A nanobody against an anti-sigma factor antagonist

A serine at the start of a helix, just after an aspartate, marks the site we are looking at. Our target is an anti-sigma factor antagonist from Rhodobacterales, possibly a single domain of it. Every structure and binding effect here comes from computation, and none is measured.

The target: MKLETERHGDLLLVRVQEPRLDAALAIRFKDALRALAAEGTPRVLLDLEQVGFLDSSGLGALVAVMKYLQPARTLELACLSPGVERVFALTHMGRVFTVHETVAAARAGGGEADTAPAPPQSDPGPAPA

The starting nanobody: QVQLQESGGGLVQPGGSLRLSCAASGRLLGDAIPSWFRQAPGKEREFVAVAFWGEGLTFYADSVQGRFTVSRDDAKNTVYLQMNSLKPEDTAVYYCAIVQIGPSGFESYYWGQGTQVTVSS

Predicted starting complex, target first:
Amino acid sequence: MKLETERHGDLLLVRVQEPRLDAALAIRFKDALRALAAEGTPRVLLDLEQVGFLDSSGLGALVAVMKYLQPARTLELACLSPGVERVFALTHMGRVFTVHETVAAARAGGGEADTAPAPPQSDPGPAPA
Amino acid sequence: QVQLQESGGGLVQPGGSLRLSCAASGRLLGDAIPSWFRQAPGKEREFVAVAFWGEGLTFYADSVQGRFTVSRDDAKNTVYLQMNSLKPEDTAVYYCAIVQIGPSGFESYYWGQGTQVTVSS
């Protein structure tokens, strides 16, 4: 499981250096993120730029980490690929996570309360058709 | 062939409770992601709740948070929606849906036929 980390004040940046977050990696990913989060930053940002594929098990692992961090800390995402975005659309998870287009965008908001963590929310998604 | 069958709907007074069931056949739930949706007359279908595999991995629409509880029983291949403190605004046809994205990228999405819930005096 390849993860690279950088600390930027209150933000722990975690670069996921795997092409897939799927059933083969889901448990190891979850365990690694829990261990890294023990450093106690209020924000954990996953850079998913290298991740081209996410299955139901991988999404469940992201959800499990987010729930583990709540309410004191947030799991935020950046650089979602089209394949990952599709999974979020199909599962109606797009508003549950705080998502940034880029790491730079997430860091620009890092010291302010403008994007203060919100509790997880669900919204009505489009019905499958 | 995968089929979803909802049950447990009916007429109930405000403040009452109902438990909906969604029995899946033709496949196991596994890492599939079951959700509940509802559609009131003249309105768009809206998200109600979702239950991921694993303990406590549930999410709810704001309008039902604290009143509804979704759960799954993988041994019975069934998803439940416990609805408490029902209000007239909860009147709708309730639908179970299941989505799965497999490791090969194959997407599966299924809907049930729906069950009517009516909350009135």
């Amino acid at each position: 499981m390849k993860l690279e980390t950088e600390r930027h004040g209150d933000l722990l940046l975690v670069r996921v250096q795997e092409p897939r977050l799927d059933a083969a990696l889901a448990i190891r990913f979850k365990d690694a993120l829990r261990a890294l989060a023990a450093e106690g930053t209020p924000r954990v940002l996953l850079d998913l730029e290298q991740v081209g594929f996410l299955d139901s098990s991988g999404l469940g692992a992201l959800v499990a980490v987010m729930k583990y961090l709540q309410p004191a800390r947030t799991l935020e995402l950046a650089c979602l690929s089209p394949g990952v975005e599709r999974v979020f659309a199909l599962t109606h998870m797009g508003r549950v996570f705080t998502v940034h287009e880029t790491v730079a965008a997430a860091r620009a908001g890092g010291g302010e309360a403008d994007t203060a963590p919100a509790p997880p929310q669900s919204d009505p998604g489009p019905a499958p058709a | 062939q995968v089929q979803l069958q909802e049950s447990g709907g009916g007429l109930v007074q405000p403040g009452g409770s109902l438990r909906l069931s969604c029995a899946a056949s033709g496949r196991l739930l596994g890492d599939a992601i079951p959700s509940w949706f509802r559609q009131a007359p003249g309105k768009e279908r809206e998200f109600v709740a979702v239950a991921f595999w694993g303990e406590g991995l549930t999410f709810y629409a704001d309008s039902v948070q604290g009143r509804f509880t979704v759960s799954r029983d993988d041994a019975k291949n069934t998803v439940y929606l416990q609805m408490n403190s029902l209000k007239p605004e909860d009147t709708a046809v309730y639908y179970c849906a299941i989505v799965q994205i497999g490791p090969s990228g194959f997407e599966s999405y299924y809907w049930g036929q729906g069950t009517q819930v009516t909350v009135s005096s």

We number each chain sequentially, without an antibody scheme. Mutations are always in the nanobody, and each mutant is built on and compared with the best design so far, the parent sequence.

1. We begin with D31V, P103F and G105A. D31 in CDR1 touches target S56 and hydrogen-bonds to S57. In CDR3, the P103 backbone bonds to target R20, and G105 grazes F53. Predicted affinity decreases sharply. The mutant has no reliable pose, so we cannot assign blame.

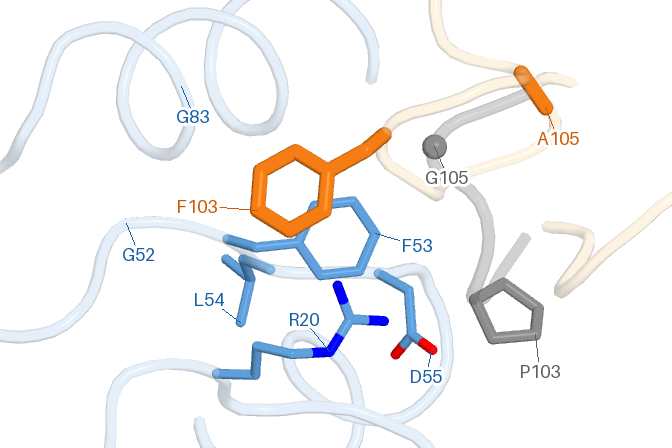
P103F and G105A overlaid on the parent pose near target R20, F53 and D55, with old side chains gray, new ones orange and target residues blue. Only one of the repeated predictions is pictured each time, with dashes for its possible hydrogen bonds; the discussion ignores those that don't recur across predictions.

2. Next come D31N, L57N and Y109W. Besides D31, these replace CDR2's L57, which lies against target V63, A64 and K67, and CDR3's Y109, which touches target L90 and hydrogen-bonds to H92. The result is a large predicted loss, with no dependable pose. A polar asparagine may suit that largely nonpolar helix face poorly.

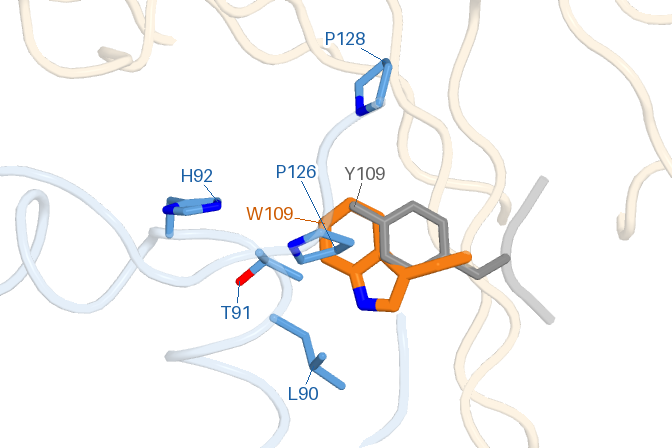
Y109W beside target L90, T91 and H92.

3. Now take I33Y, G56E and G102I. I33 rests on target S56, while the glycines only skim the target, G56 at K67 and G102 at F53 and D55. We get a large predicted loss and no convincing pose. Every replacement adds bulk, so crowding is plausible.

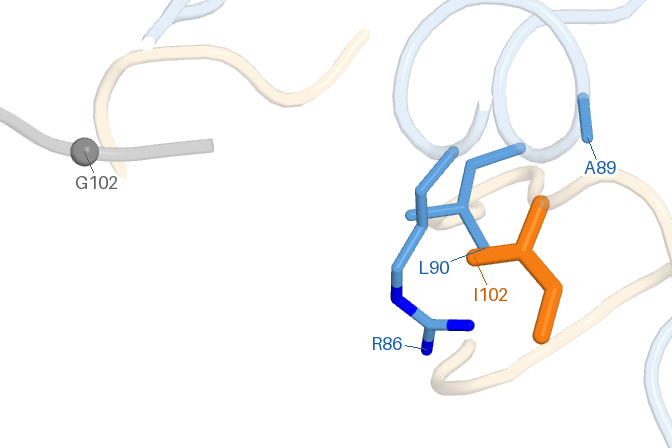
G102I overlaid on the parent pose, with target R86, A89 and L90.

4. This mutant combines D31G, F52H and P103L. D31 and P103 we have met; F52 in CDR2 sits on target L59, G60, V63 and M93. Predicted affinity decreases. The pose shifts, and H52 hydrogen-bonds to the target backbone but gives up V63 and M93. G31 bonds to target S56, and L103 keeps the R20 bond. Perhaps polar contacts cannot repay the lost hydrophobic burial.

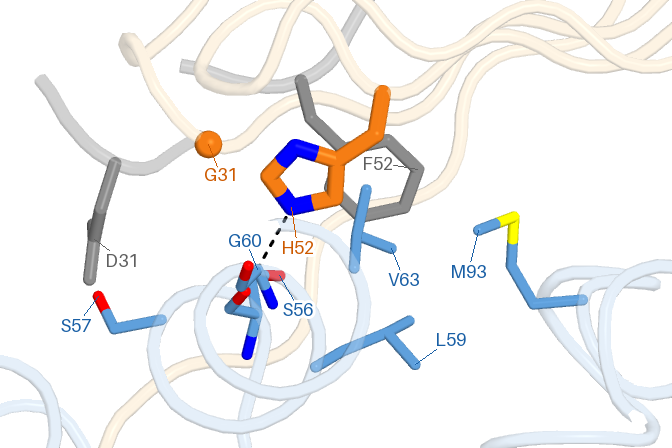
F52H and D31G with target S56, L59, G60, V63 and M93.

5. G56S and S104N alter peripheral residues, which brush target K67 and F53 respectively. This is a predicted loss. The new serine still brushes K67, N104 finds no steady partner, and framework R45 leaves target A127. These small differences hardly explain the result.

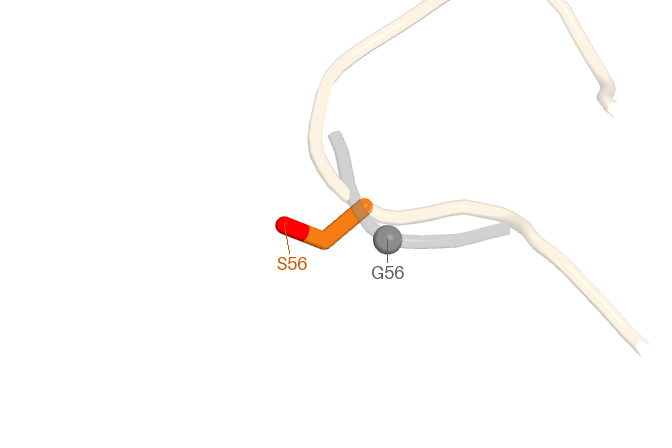
G56S, with no target residue near enough to draw.

6. Consider I33L, V99A and Y109M. I33 contacts target S56, V99 in CDR3 lightly touches S56, L90 and T91, and Y109 meets L90 and H92. Predicted affinity decreases steeply, leaving no trustworthy pose. All the replacements are hydrophobic, so shape may matter here as well.

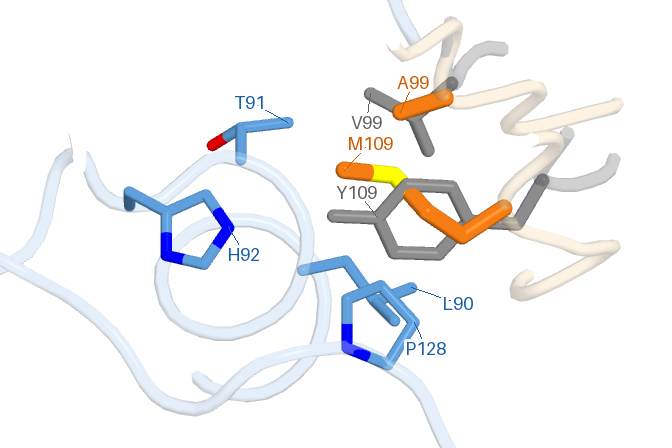
Y109M and V99A overlaid on the parent pose near target L90, T91 and H92.

7. Here V99A is paired with Y109W, changing residues that both reach target L90. The predicted loss is large, and the pose is unresolved. Neither mutation is tested alone, so either could be responsible.

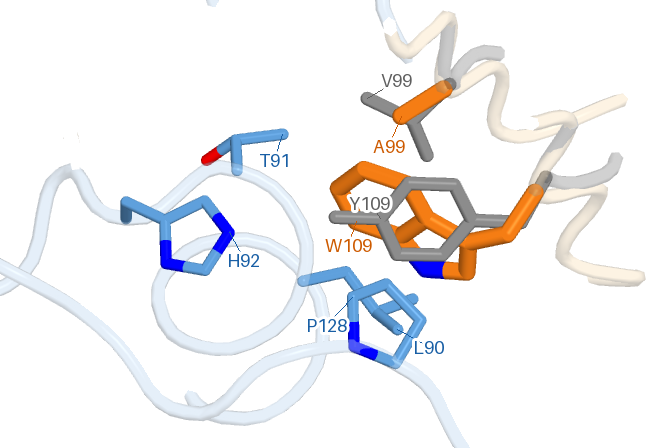
Y109W and V99A overlaid on the parent pose beside target L90, T91 and H92.

8. F59Y and V99T each introduce a hydroxyl. F59 in CDR2 spans target V63, M66, K67, M93 and V96, while V99 sits loosely near T91. Predicted affinity decreases. Y59 keeps only M66 and V96, T99 settles against target T91, and nanobody D31 approaches the like-charged target D55. Thinner packing and repulsion may both contribute.

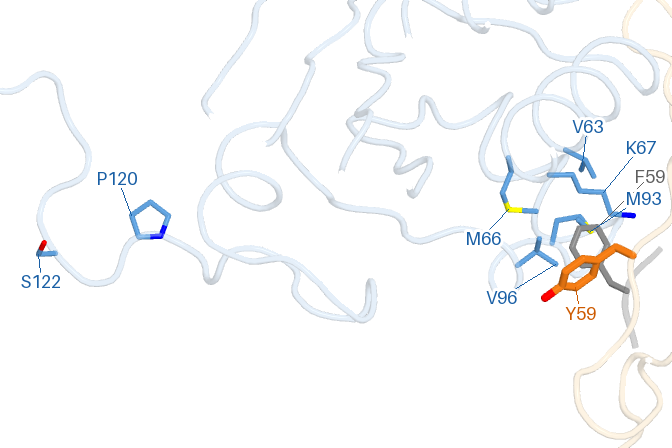
F59Y among target V63, M66, K67, M93 and V96.

9. We turn to I101V and G102R in CDR3. I101 touches target D55 and V87 and bonds through its backbone to S56; G102 skims F53 and D55. We see a predicted gain, and this mutant becomes the parent sequence. Both positions keep their contacts. Arginine might complement the acidic target D55, but no salt bridge appears, so the cause is unclear.

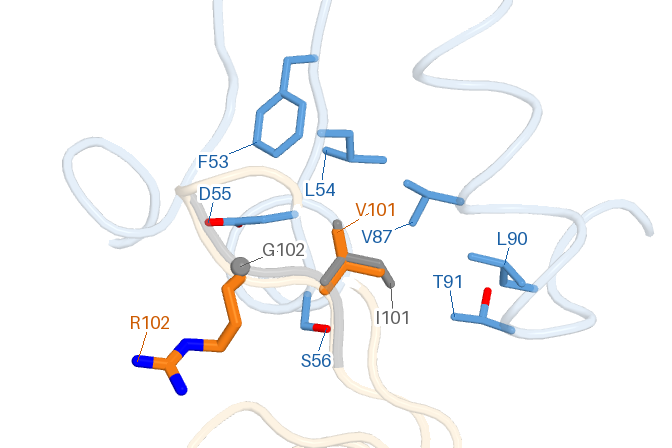
I101V and G102R near target F53, D55, S56 and V87.

10. Next are G30S, W53S and E107V. G30 has no steady partner, W53 lies on target S57 and G60, and E107 touches target L90 and forms a salt bridge with R86. Predicted affinity increases, and we carry all three forward. Neither serine holds a contact, while V107 stays on L90. Valine may suit that leucine better, and the tryptophan and salt bridge appear dispensable in this combination.

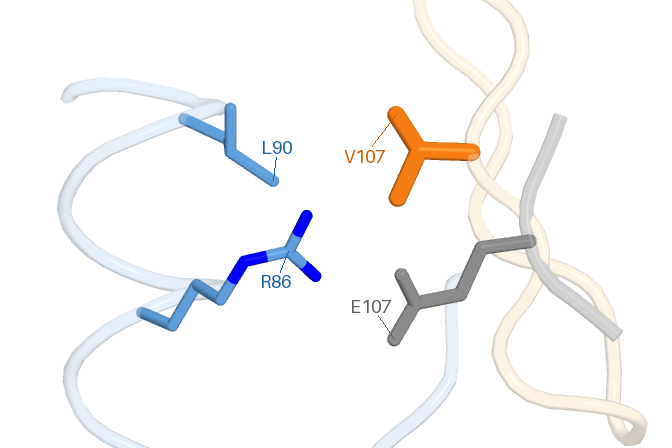
E107V with target R86 and L90.

11. E55D in CDR2 and F106G in CDR3 replace residues with no steady target contact. The predicted loss is large. The replacements make no steady contact either, so the interface offers no explanation.

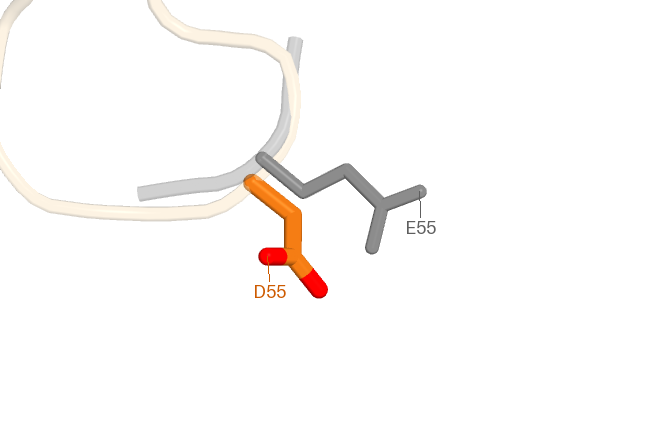
E55D, with no target residue within drawing distance.

12. Now we try D31G, F52M and Y109I. The D31 backbone bonds to target S56, F52 covers the patch from L59 to M93, and Y109 touches L90 and bonds to its backbone. Predicted affinity decreases. In a shifted pose, G31 bonds to target S56, M52 misses M93, and I109 touches L90 without the bond. Nanobody F59 also loses target V63 and M66. As in mutant 4, the phenylalanine may fit best, though D31G accompanies both replacements.

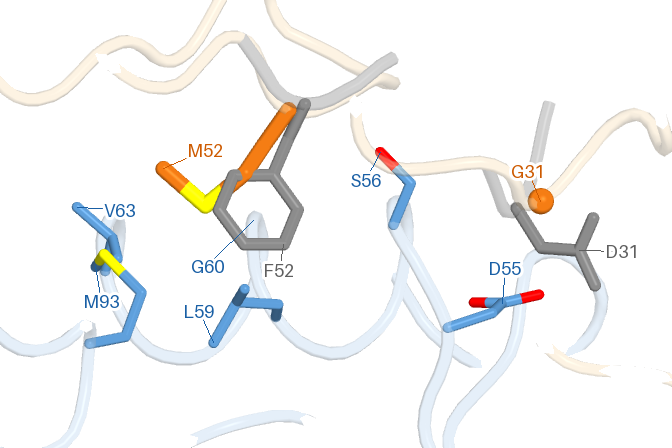
F52M and D31G, with the old binder overlaid on the new pose, near target S56, L59, V63 and M93.

13. L57P and T58P put adjacent prolines in CDR2, where L57 contacts target V63, A64 and K67, and T58 now barely reaches K67. This brings a predicted gain and a new parent sequence. P57 keeps the leucine's partners, and the P58 backbone bonds to K67. The pose shifts: nanobody V50 meets target M93, I33 meets T91, and A32 bonds to S56 as D31 and V101 lose backbone bonds there. The prolines may stiffen the loop in a useful shape.

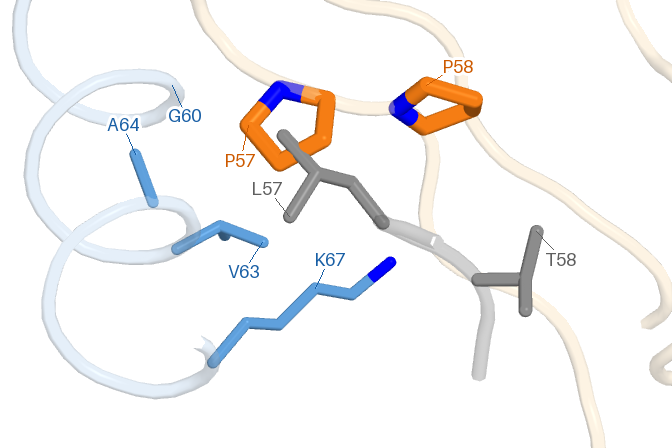
L57P and T58P against target V63, A64 and K67.

14. Take D31S, A32D and E55D. D31 now grazes target S56, the A32 backbone bonds to it, and E55 touches target I27 and pairs with K30. Predicted affinity increases, so we keep these mutations. S31 contacts target D55 and bonds backbone to backbone with S56, which D32 and framework R72 also bond to. Nanobody D55 retains the K30 salt bridge. The richer network around S56 may explain the gain; compared with mutant 11, E55D has different companions and a target partner.

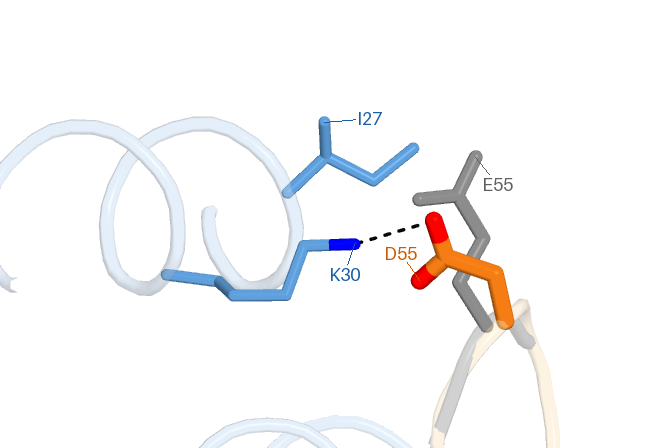
E55D with target I27 and K30.

15. F106G and Y109P change a residue without steady contacts and one resting on target L90. Predicted affinity is essentially unchanged, and the parent sequence stays. G106 remains unengaged and P109 still touches L90. Framework F37 gains target H92, while V50 and F52 lose M93, perhaps an even trade. Neither aromatic ring seems essential in this background.

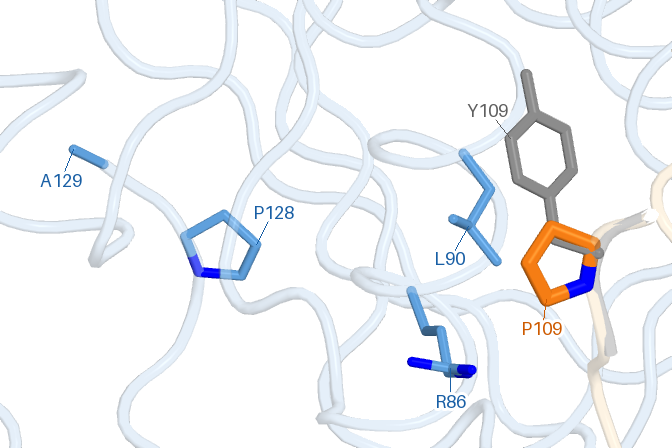
Y109P near target R86, L90 and P128.

The best design is mutant 14, with a confidently modelled interface and a large predicted gain over the start: QVQLQESGGGLVQPGGSLRLSCAASGRLLSSDIPSWFRQAPGKEREFVAVAFSGDGPPFYADSVQGRFTVSRDDAKNTVYLQMNSLKPEDTAVYYCAIVQVRPSGFVSYYWGQGTQVTVSS

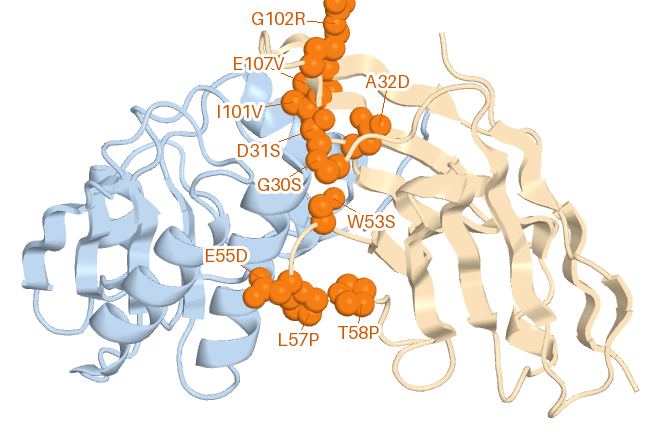
The final complex, with the target pale blue, the nanobody pale orange and side chains changed from the start as orange spheres.

So what does this target want? The predictions favor phenylalanines at nanobody positions 52 and 59, covering the hydrophobic surface from target L59 and V63 to M66, M93 and V96. Around target S56, they favor hydrogen bonds from small polar residues at 31, 32 and 53, largely through the backbone, supported by R72. They also favor prolines at 57 and 58 beside target K67, an acid at 55 facing K30, and compact aliphatic residues at 33, 99, 101 and 107 along target D55, V87, L90 and T91. Position 109 covers target L90 with tyrosine or, in the final background, proline.

They disfavor replacing either central phenylalanine, shrinking V99 or making it polar, and putting tryptophan at 109. Because these mutations all came in combinations, treat each preference as an inference that may change with the surrounding sequence.